Client: The target is an acyl carrier protein from Actinomycetes.

Target sequence: MNTHDSSLGDGTGGGRPTAEEIQRFLAEHVSGMAGLPVGQVDVSAPIASFGIDSVHAIELVVTMEEWLGIPLPDNLPWSHPTIEMIAKELGTGEPPSEMSA

Starting antibody Fv: VH: EVQLVQSGAEVKKPGESLKISCKGSGYTFTDYNIGWVRQMPGKGLEWMGIILRVAFVTRYSPSFQGQVTISADKSITTAYLQWSSLKASDTAMYYCARIDESRGRLRLYWGQGTLVTVSS VL: DIVMTQTPLSSPVTLGQPASISCRSSQSLLIEYLGYLLSWLQQRPGQPPRLLIYKTSNRLSGVPDRFSGSGAGTDFTLKISRVEAEDVGVYYCMQTDVVLYTFGGGTKVEIK

Backbone model:
């Protein structure tokens, strides 16, 4: 796990990751779990299509919780089955500008 | 060779605490998750919970949530199952299992079991 | 949680005859792109469980080919084509779609 930043939403200057940062973080972790080069991880494809089983899906949620410093539901990879969808749901309210993406 | 060696059988009284162990060897301990399984006398297998290699986060099945504590110590490659106050209904065989799951492929490596007997 | 229901509870079988064990899940076990993550375990008397089959039909190394698994949706079957004395024990289905895993109630195979 790279860094754990607990400054999300705590008022210390808004260090919460953007959707793009979350997307890159997830793509890197899915790459490792799937045994694929990160450039071959299609962020718009279902995570299950990379062979991610239930244990690894939970590990992904836990890894994100530690990084983001907020609790996340265990079912997140099923309710939002692509990296792109998860990143949109969890990113700051701005797409590289405003929207969670 | 992957091995999981569990602590020896225990005879306890209701209300006593207990911590049983599962020592892994022959592999990198922090690369794999460990699950605990209960088997009451003459009964089937029940998953109790899992400790994840990621930050040793634990997840429990609903019937065991709040009833036991799963933990690990990576410095001695050991997972634990712990009760703060045993009940007679905790009498069972307890297995640890190393879970090797990748892309739908599954392998399980089992400890030999720890028999826990709780009686007055 | 996903409930797994096995039938029969007990399966007495004459040596050399087939045995068939049924497992039903409370919901479909299909995981898209992976298939049905249903496993079968054997527990011989006095021993830890042993995984026989994962992902419905894939035998682990060292498991005799008289063991076969099949199924889809919510209904799964383990067959032993010719029961041998060493096959005595309890067989469990187990889902691995969702952490935590759940077992079926078990089916005792015994020689009559």

Consultant: All structures and binding changes discussed here are computed predictions, not measurements.

Client: Numbering each chain sequentially, the first trial is heavy-chain Gly104 to Arg, in CDR-H3. What happens?

Consultant: It is predicted to be damaging. The glycine only grazes target Asp53, and with arginine the complex cannot be modelled reliably. Despite the nearby negative charge, this loop may need glycine's small size or flexibility. The starting design remains our template, the best so far.

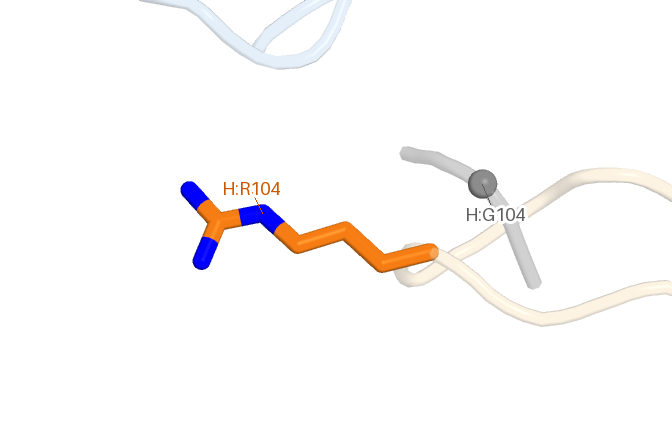
Heavy-chain Gly104 to Arg, overlaid on the template's pose with no target residue close enough to draw; close-ups show old side chains in gray, new ones in orange and target residues in blue. Only one of the repeated predictions is pictured each time, with dashes for its possible hydrogen bonds; the text counts only contacts that most of the models share.

Client: What about light-chain Thr96 to Leu, in CDR-L3?

Consultant: That mutation is predicted to be deleterious. Threonine makes a backbone hydrogen bond to target Ser54, and the variant has no dependable placement. Leucine has the same backbone groups, so its larger side chain may disturb the loop that positions them.

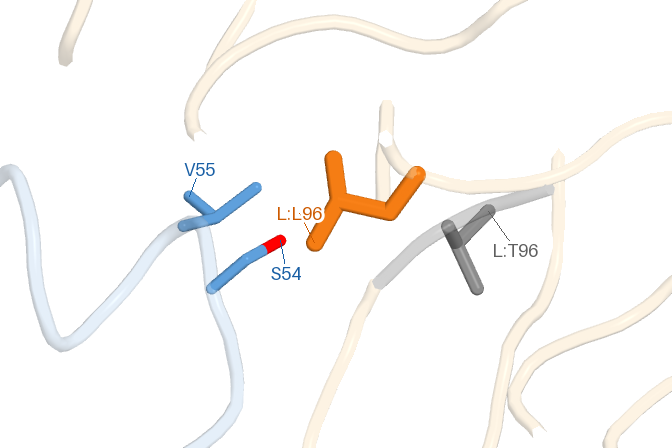
Light-chain Thr96 to Leu, overlaid on the template's pose, with target Ser54 and Val55.

Client: And heavy-chain Ser102 to Gly, in CDR-H3?

Consultant: This one is predicted to be neutral, so the template keeps serine. Both residues hydrogen-bond to target Asp53 through their backbone, which suggests that the serine hydroxyl contributes little.

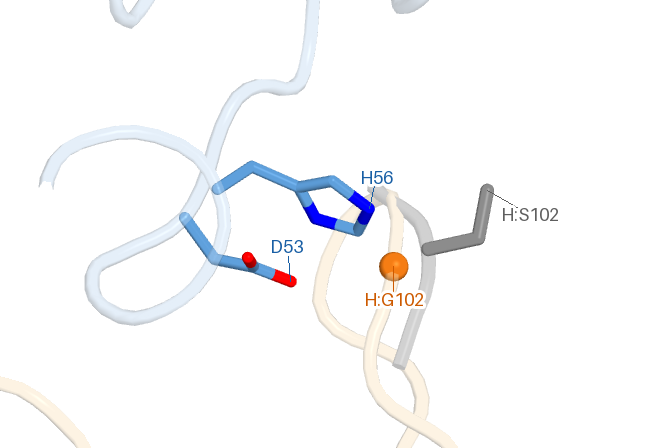
Heavy-chain Ser102 to Gly, with target Asp53 and His56.

Client: How does light-chain Tyr33 to Leu fare, in CDR-L1?

Consultant: Leucine is predicted to be damaging. Tyrosine rests against Pro46, Ala48 and Ser49 of the target, while the variant's binding arrangement is uncertain. Aromatic rings pack well on proline, and a branched side chain probably covers this patch less effectively.

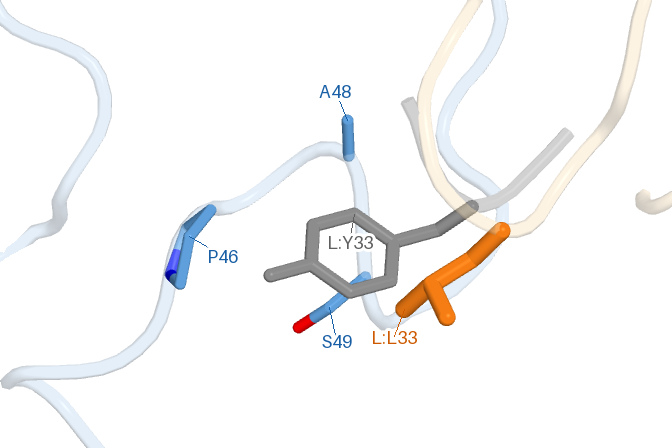
Light-chain Tyr33 to Leu, overlaid on the template's pose, with target Pro46, Ala48 and Ser49.

Client: What does heavy-chain Arg59 to Tyr do, in CDR-H2?

Consultant: It is predicted to be deleterious. Arginine forms a salt bridge with Asp74 in a target loop. The new contacts are unclear, but uncharged tyrosine cannot replace that pairing, which is a likely reason for the loss.

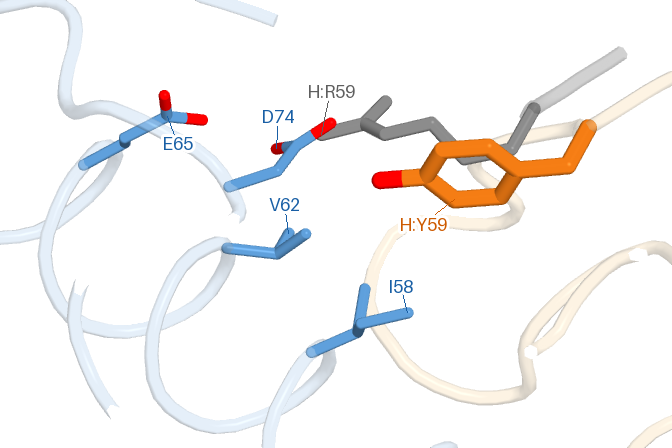
Heavy-chain Arg59 to Tyr, with target Ile58, Val62, Glu65 and Asp74.

Client: Suppose heavy-chain Ser102 to Phe comes with light-chain Tyr33 to Ser?

Consultant: The pair is predicted to be damaging. In the template, the serine's backbone bonds to target Asp53 and the tyrosine covers target Pro46, Ala48 and Ser49. The variant yields no trustworthy complex. Crowding in CDR-H3, loss of the CDR-L1 ring or both could be responsible.

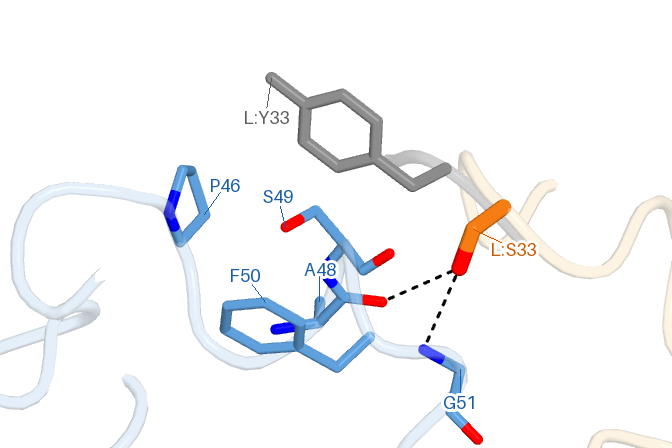
Light-chain Tyr33 to Ser, with target Pro46, Ala48, Ser49, Phe50 and Gly51.

Client: What about heavy-chain Asn33 to Thr, in CDR-H1?

Consultant: Threonine is predicted to be beneficial and enters the template. Asparagine hydrogen-bonds to target Glu59, whereas threonine only brushes that residue and Val55. Elsewhere, heavy-chain Glu101 gains hydrogen bonds to target Ser54 and the Val55 backbone, while light-chain Tyr101 loses its packing on Val55. The shorter side chain may let neighbouring CDR-H3 settle more favorably.

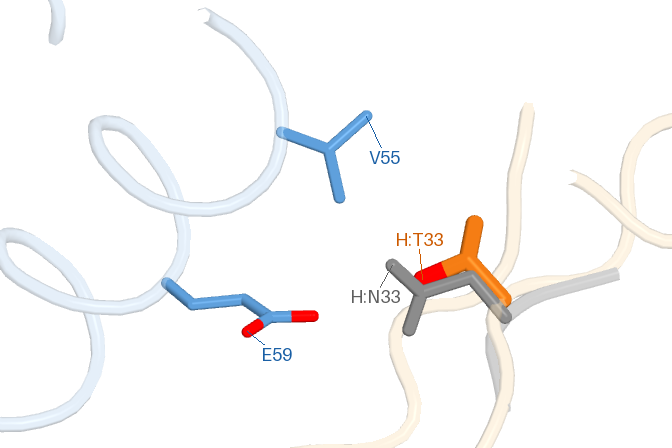
Heavy-chain Asn33 to Thr, with target Val55 and Glu59.

Client: And light-chain Leu34 to Trp, in CDR-L1?

Consultant: That is predicted to be severely damaging. Leucine fits against the target loop at Gly51 and Asp53, and no convincing fit emerges with tryptophan. Packing against glycine means lying close to the backbone, so there may be no room for a double ring.

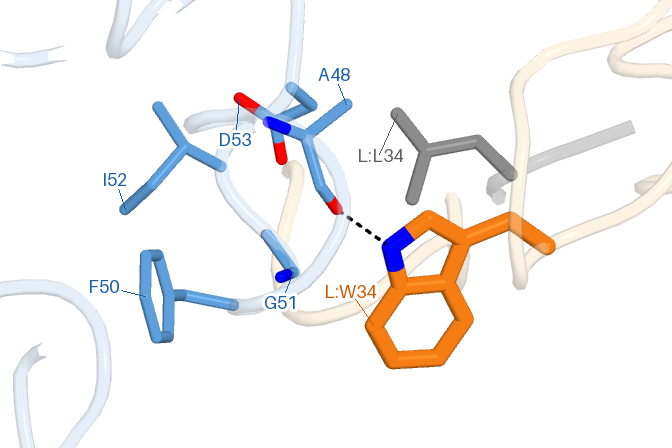
Light-chain Leu34 to Trp, with target Ala48, Phe50, Gly51, Ile52 and Asp53.

Client: How does heavy-chain Val54 to Phe compare, in CDR-H2?

Consultant: It is predicted to be strongly deleterious. Valine sits against a target helix at Glu59 and Val62. The variant cannot be placed with confidence, but a plausible reading is that phenylalanine, though also hydrophobic, is too large for this spot.

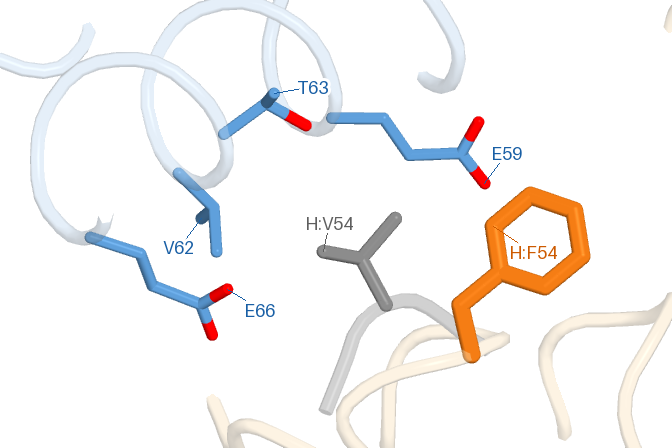
Heavy-chain Val54 to Phe, overlaid on the template's pose, with target Glu59, Val62, Thr63 and Glu66.

Client: What comes of light-chain Tyr36 to Asp, in CDR-L1?

Consultant: The mutation is predicted to be tolerated, with no clear gain, so the template is unchanged. Neither residue touches the target consistently. Nearby, light-chain Leu34 picks up packing against target Ala48, apparently too little to matter here.

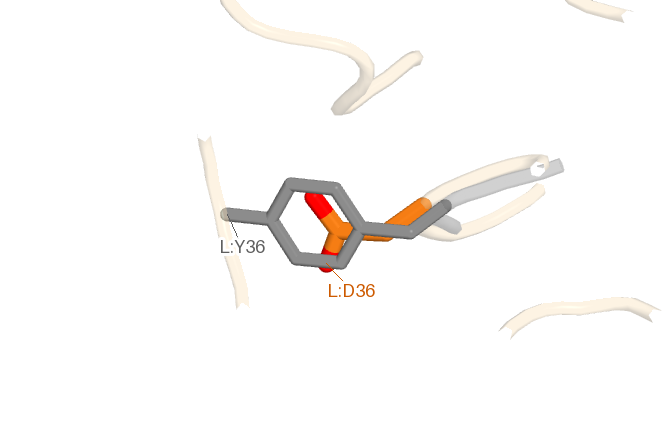
Light-chain Tyr36 to Asp, with no target residue close enough to draw.

Client: And heavy-chain Glu101 to Thr, in CDR-H3?

Consultant: This is predicted to be advantageous and is carried forward. Glutamate packs against target Asp53 and Val55 and hydrogen-bonds to Ser54, the Val55 backbone and, through its own backbone, His56. However, it also puts a negative charge beside Asp53. Threonine keeps the Asp53 packing and hydrogen-bonds to that residue instead.

Light-chain Leu34 gains contact with target Ala48, and light-chain Tyr101 regains target Val55. Heavy-chain Ser102 loses its backbone bond to Asp53, and heavy-chain Arg103 loses its bonds to the target backbone at Ala34 and Gly51. Relief of charge repulsion, perhaps helped by the added packing, seems to outweigh the lost hydrogen bonds.

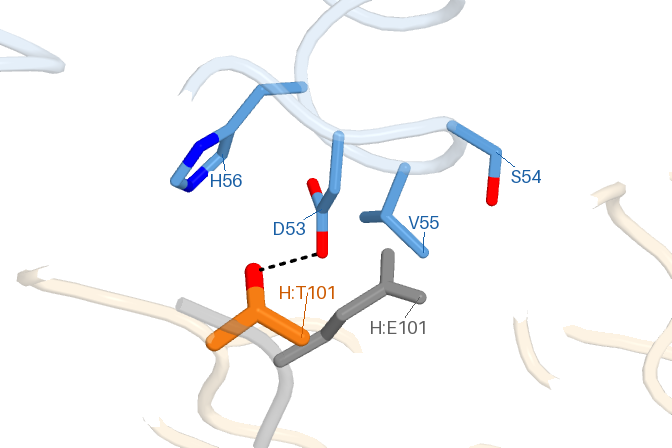
Heavy-chain Glu101 to Thr, with target Asp53, Ser54, Val55 and His56.

Client: What if heavy-chain Thr101 to Asn is paired with light-chain Val98 to His, in CDR-L3?

Consultant: Together they are predicted to be highly deleterious. Threonine packs and hydrogen-bonds with target Asp53, while valine just skims target Ser54. Neither replacement has reliable contacts to inspect. Asparagine may have the less suitable geometry, or histidine may crowd the interface; the trial cannot separate them.

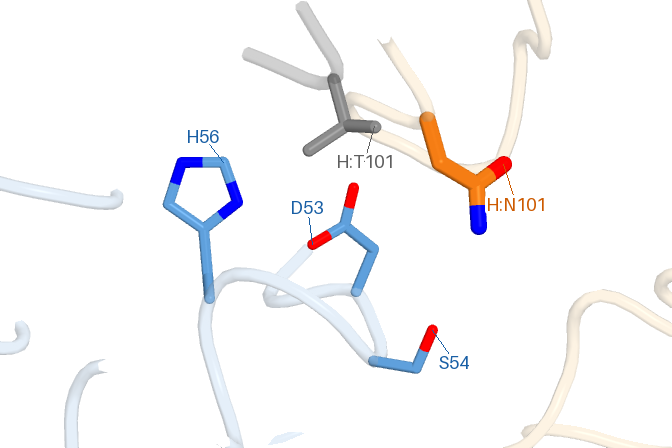
Heavy-chain Thr101 to Asn, with target Asp53, Ser54 and His56.

Client: How does light-chain Tyr33 to Leu behave on the current template?

Consultant: Here it is predicted to be severely damaging. Tyrosine still lies across target Pro46, Ala48 and Ser49, and leucine again leaves the complex poorly defined. The heavy-chain gains do not appear to make the ring dispensable.

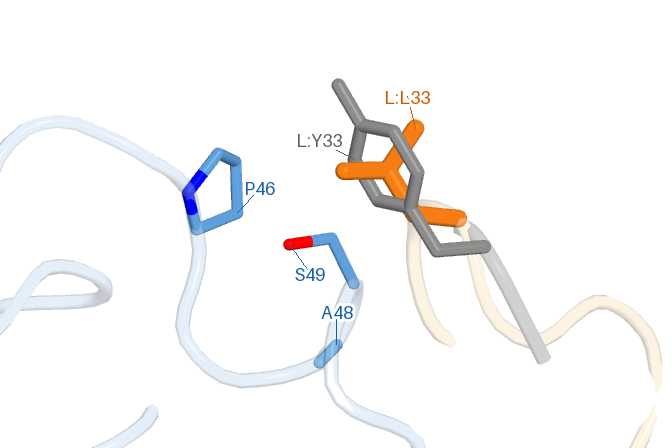
Light-chain Tyr33 to Leu, with target Pro46, Ala48 and Ser49.

Client: What about heavy-chain Thr58 to Ala, in CDR-H2?

Consultant: Alanine is predicted to be beneficial and joins the template. Neither residue makes a lasting target contact, and light-chain Val99 loses its packing against target Ile58. The contacts do not explain this gain.

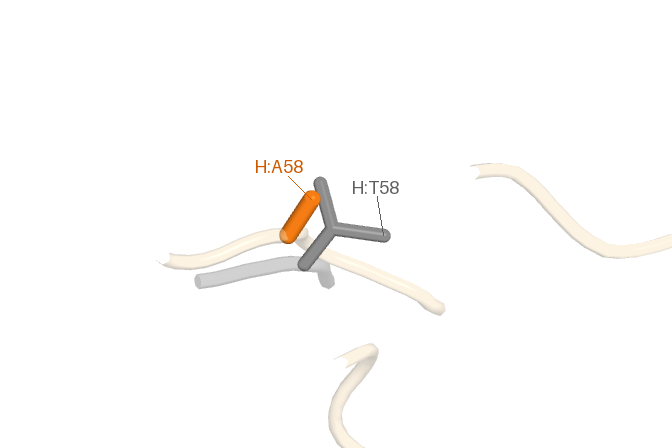
Heavy-chain Thr58 to Ala, with no target residue close enough to draw.

Client: And heavy-chain Val57 to Ser, in CDR-H2, together with light-chain Tyr36 to Asp?

Consultant: The combination is predicted to be advantageous, and both mutations are kept. Serine lies against target Val62 as valine does, and light-chain position 36 still has no steady partner on the target. Light-chain Val99 recovers target Ile58, while heavy-chain Leu52 loses packing on target Ile58 and Val62. The aspartate's neutral result alone hints that serine matters, but it comes from an earlier template, so neither mutation can take sole credit. The contacts offer no clear cause.

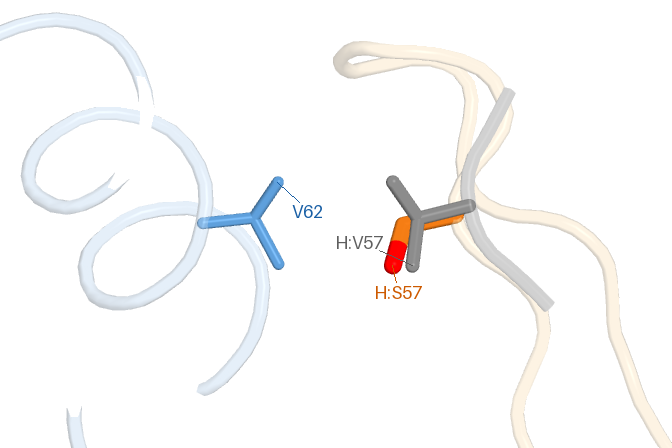
Heavy-chain Val57 to Ser, with target Val62.

Client: Which design is best overall?

Consultant: The template from that trial, which is predicted to bind far better than the start. It carries heavy-chain Asn33 to Thr, Val57 to Ser, Thr58 to Ala and Glu101 to Thr, plus light-chain Tyr36 to Asp.

Its sequence: VH: EVQLVQSGAEVKKPGESLKISCKGSGYTFTDYTIGWVRQMPGKGLEWMGIILRVAFSARYSPSFQGQVTISADKSITTAYLQWSSLKASDTAMYYCARIDTSRGRLRLYWGQGTLVTVSS VL: DIVMTQTPLSSPVTLGQPASISCRSSQSLLIEYLGDLLSWLQQRPGQPPRLLIYKTSNRLSGVPDRFSGSGAGTDFTLKISRVEAEDVGVYYCMQTDVVLYTFGGGTKVEIK

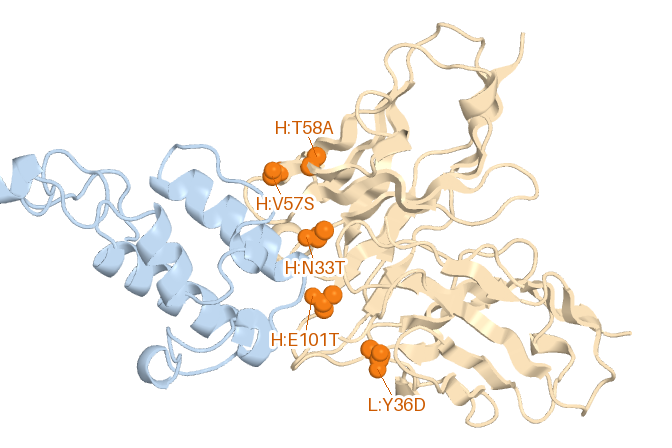
The whole final complex, with the target in pale blue, the binder in pale orange and side chains that differ from the start as orange spheres.

Client: So what does this target want from a binder?

Consultant: The predictions favor positive charges or small hydrogen-bond donors opposite its acidic residues. In the final model, heavy-chain Arg53 and Arg59 form salt bridges with target Glu59 and Asp74, respectively, while heavy-chain Thr33 and Thr101 hydrogen-bond to target Glu59 and Asp53.

They also favor packing residues of well-matched size. On the light chain, that means aromatic Tyr33 over target Pro46, Ala48 and Ser49, and medium-sized Leu34 against target Ala48, Gly51 and Asp53. Light-chain Val99 and Tyr101 cover target Val55, though no trial varies them. On the heavy chain, compact Val54 and Ser57 meet the target helix around Val62.

The predictions argue against a negative charge beside target Asp53, and against giving up light-chain Tyr33 or heavy-chain Arg59. They also disfavor the bulkier replacements tried at heavy-chain positions 54 and 104 and light-chain positions 34 and 96.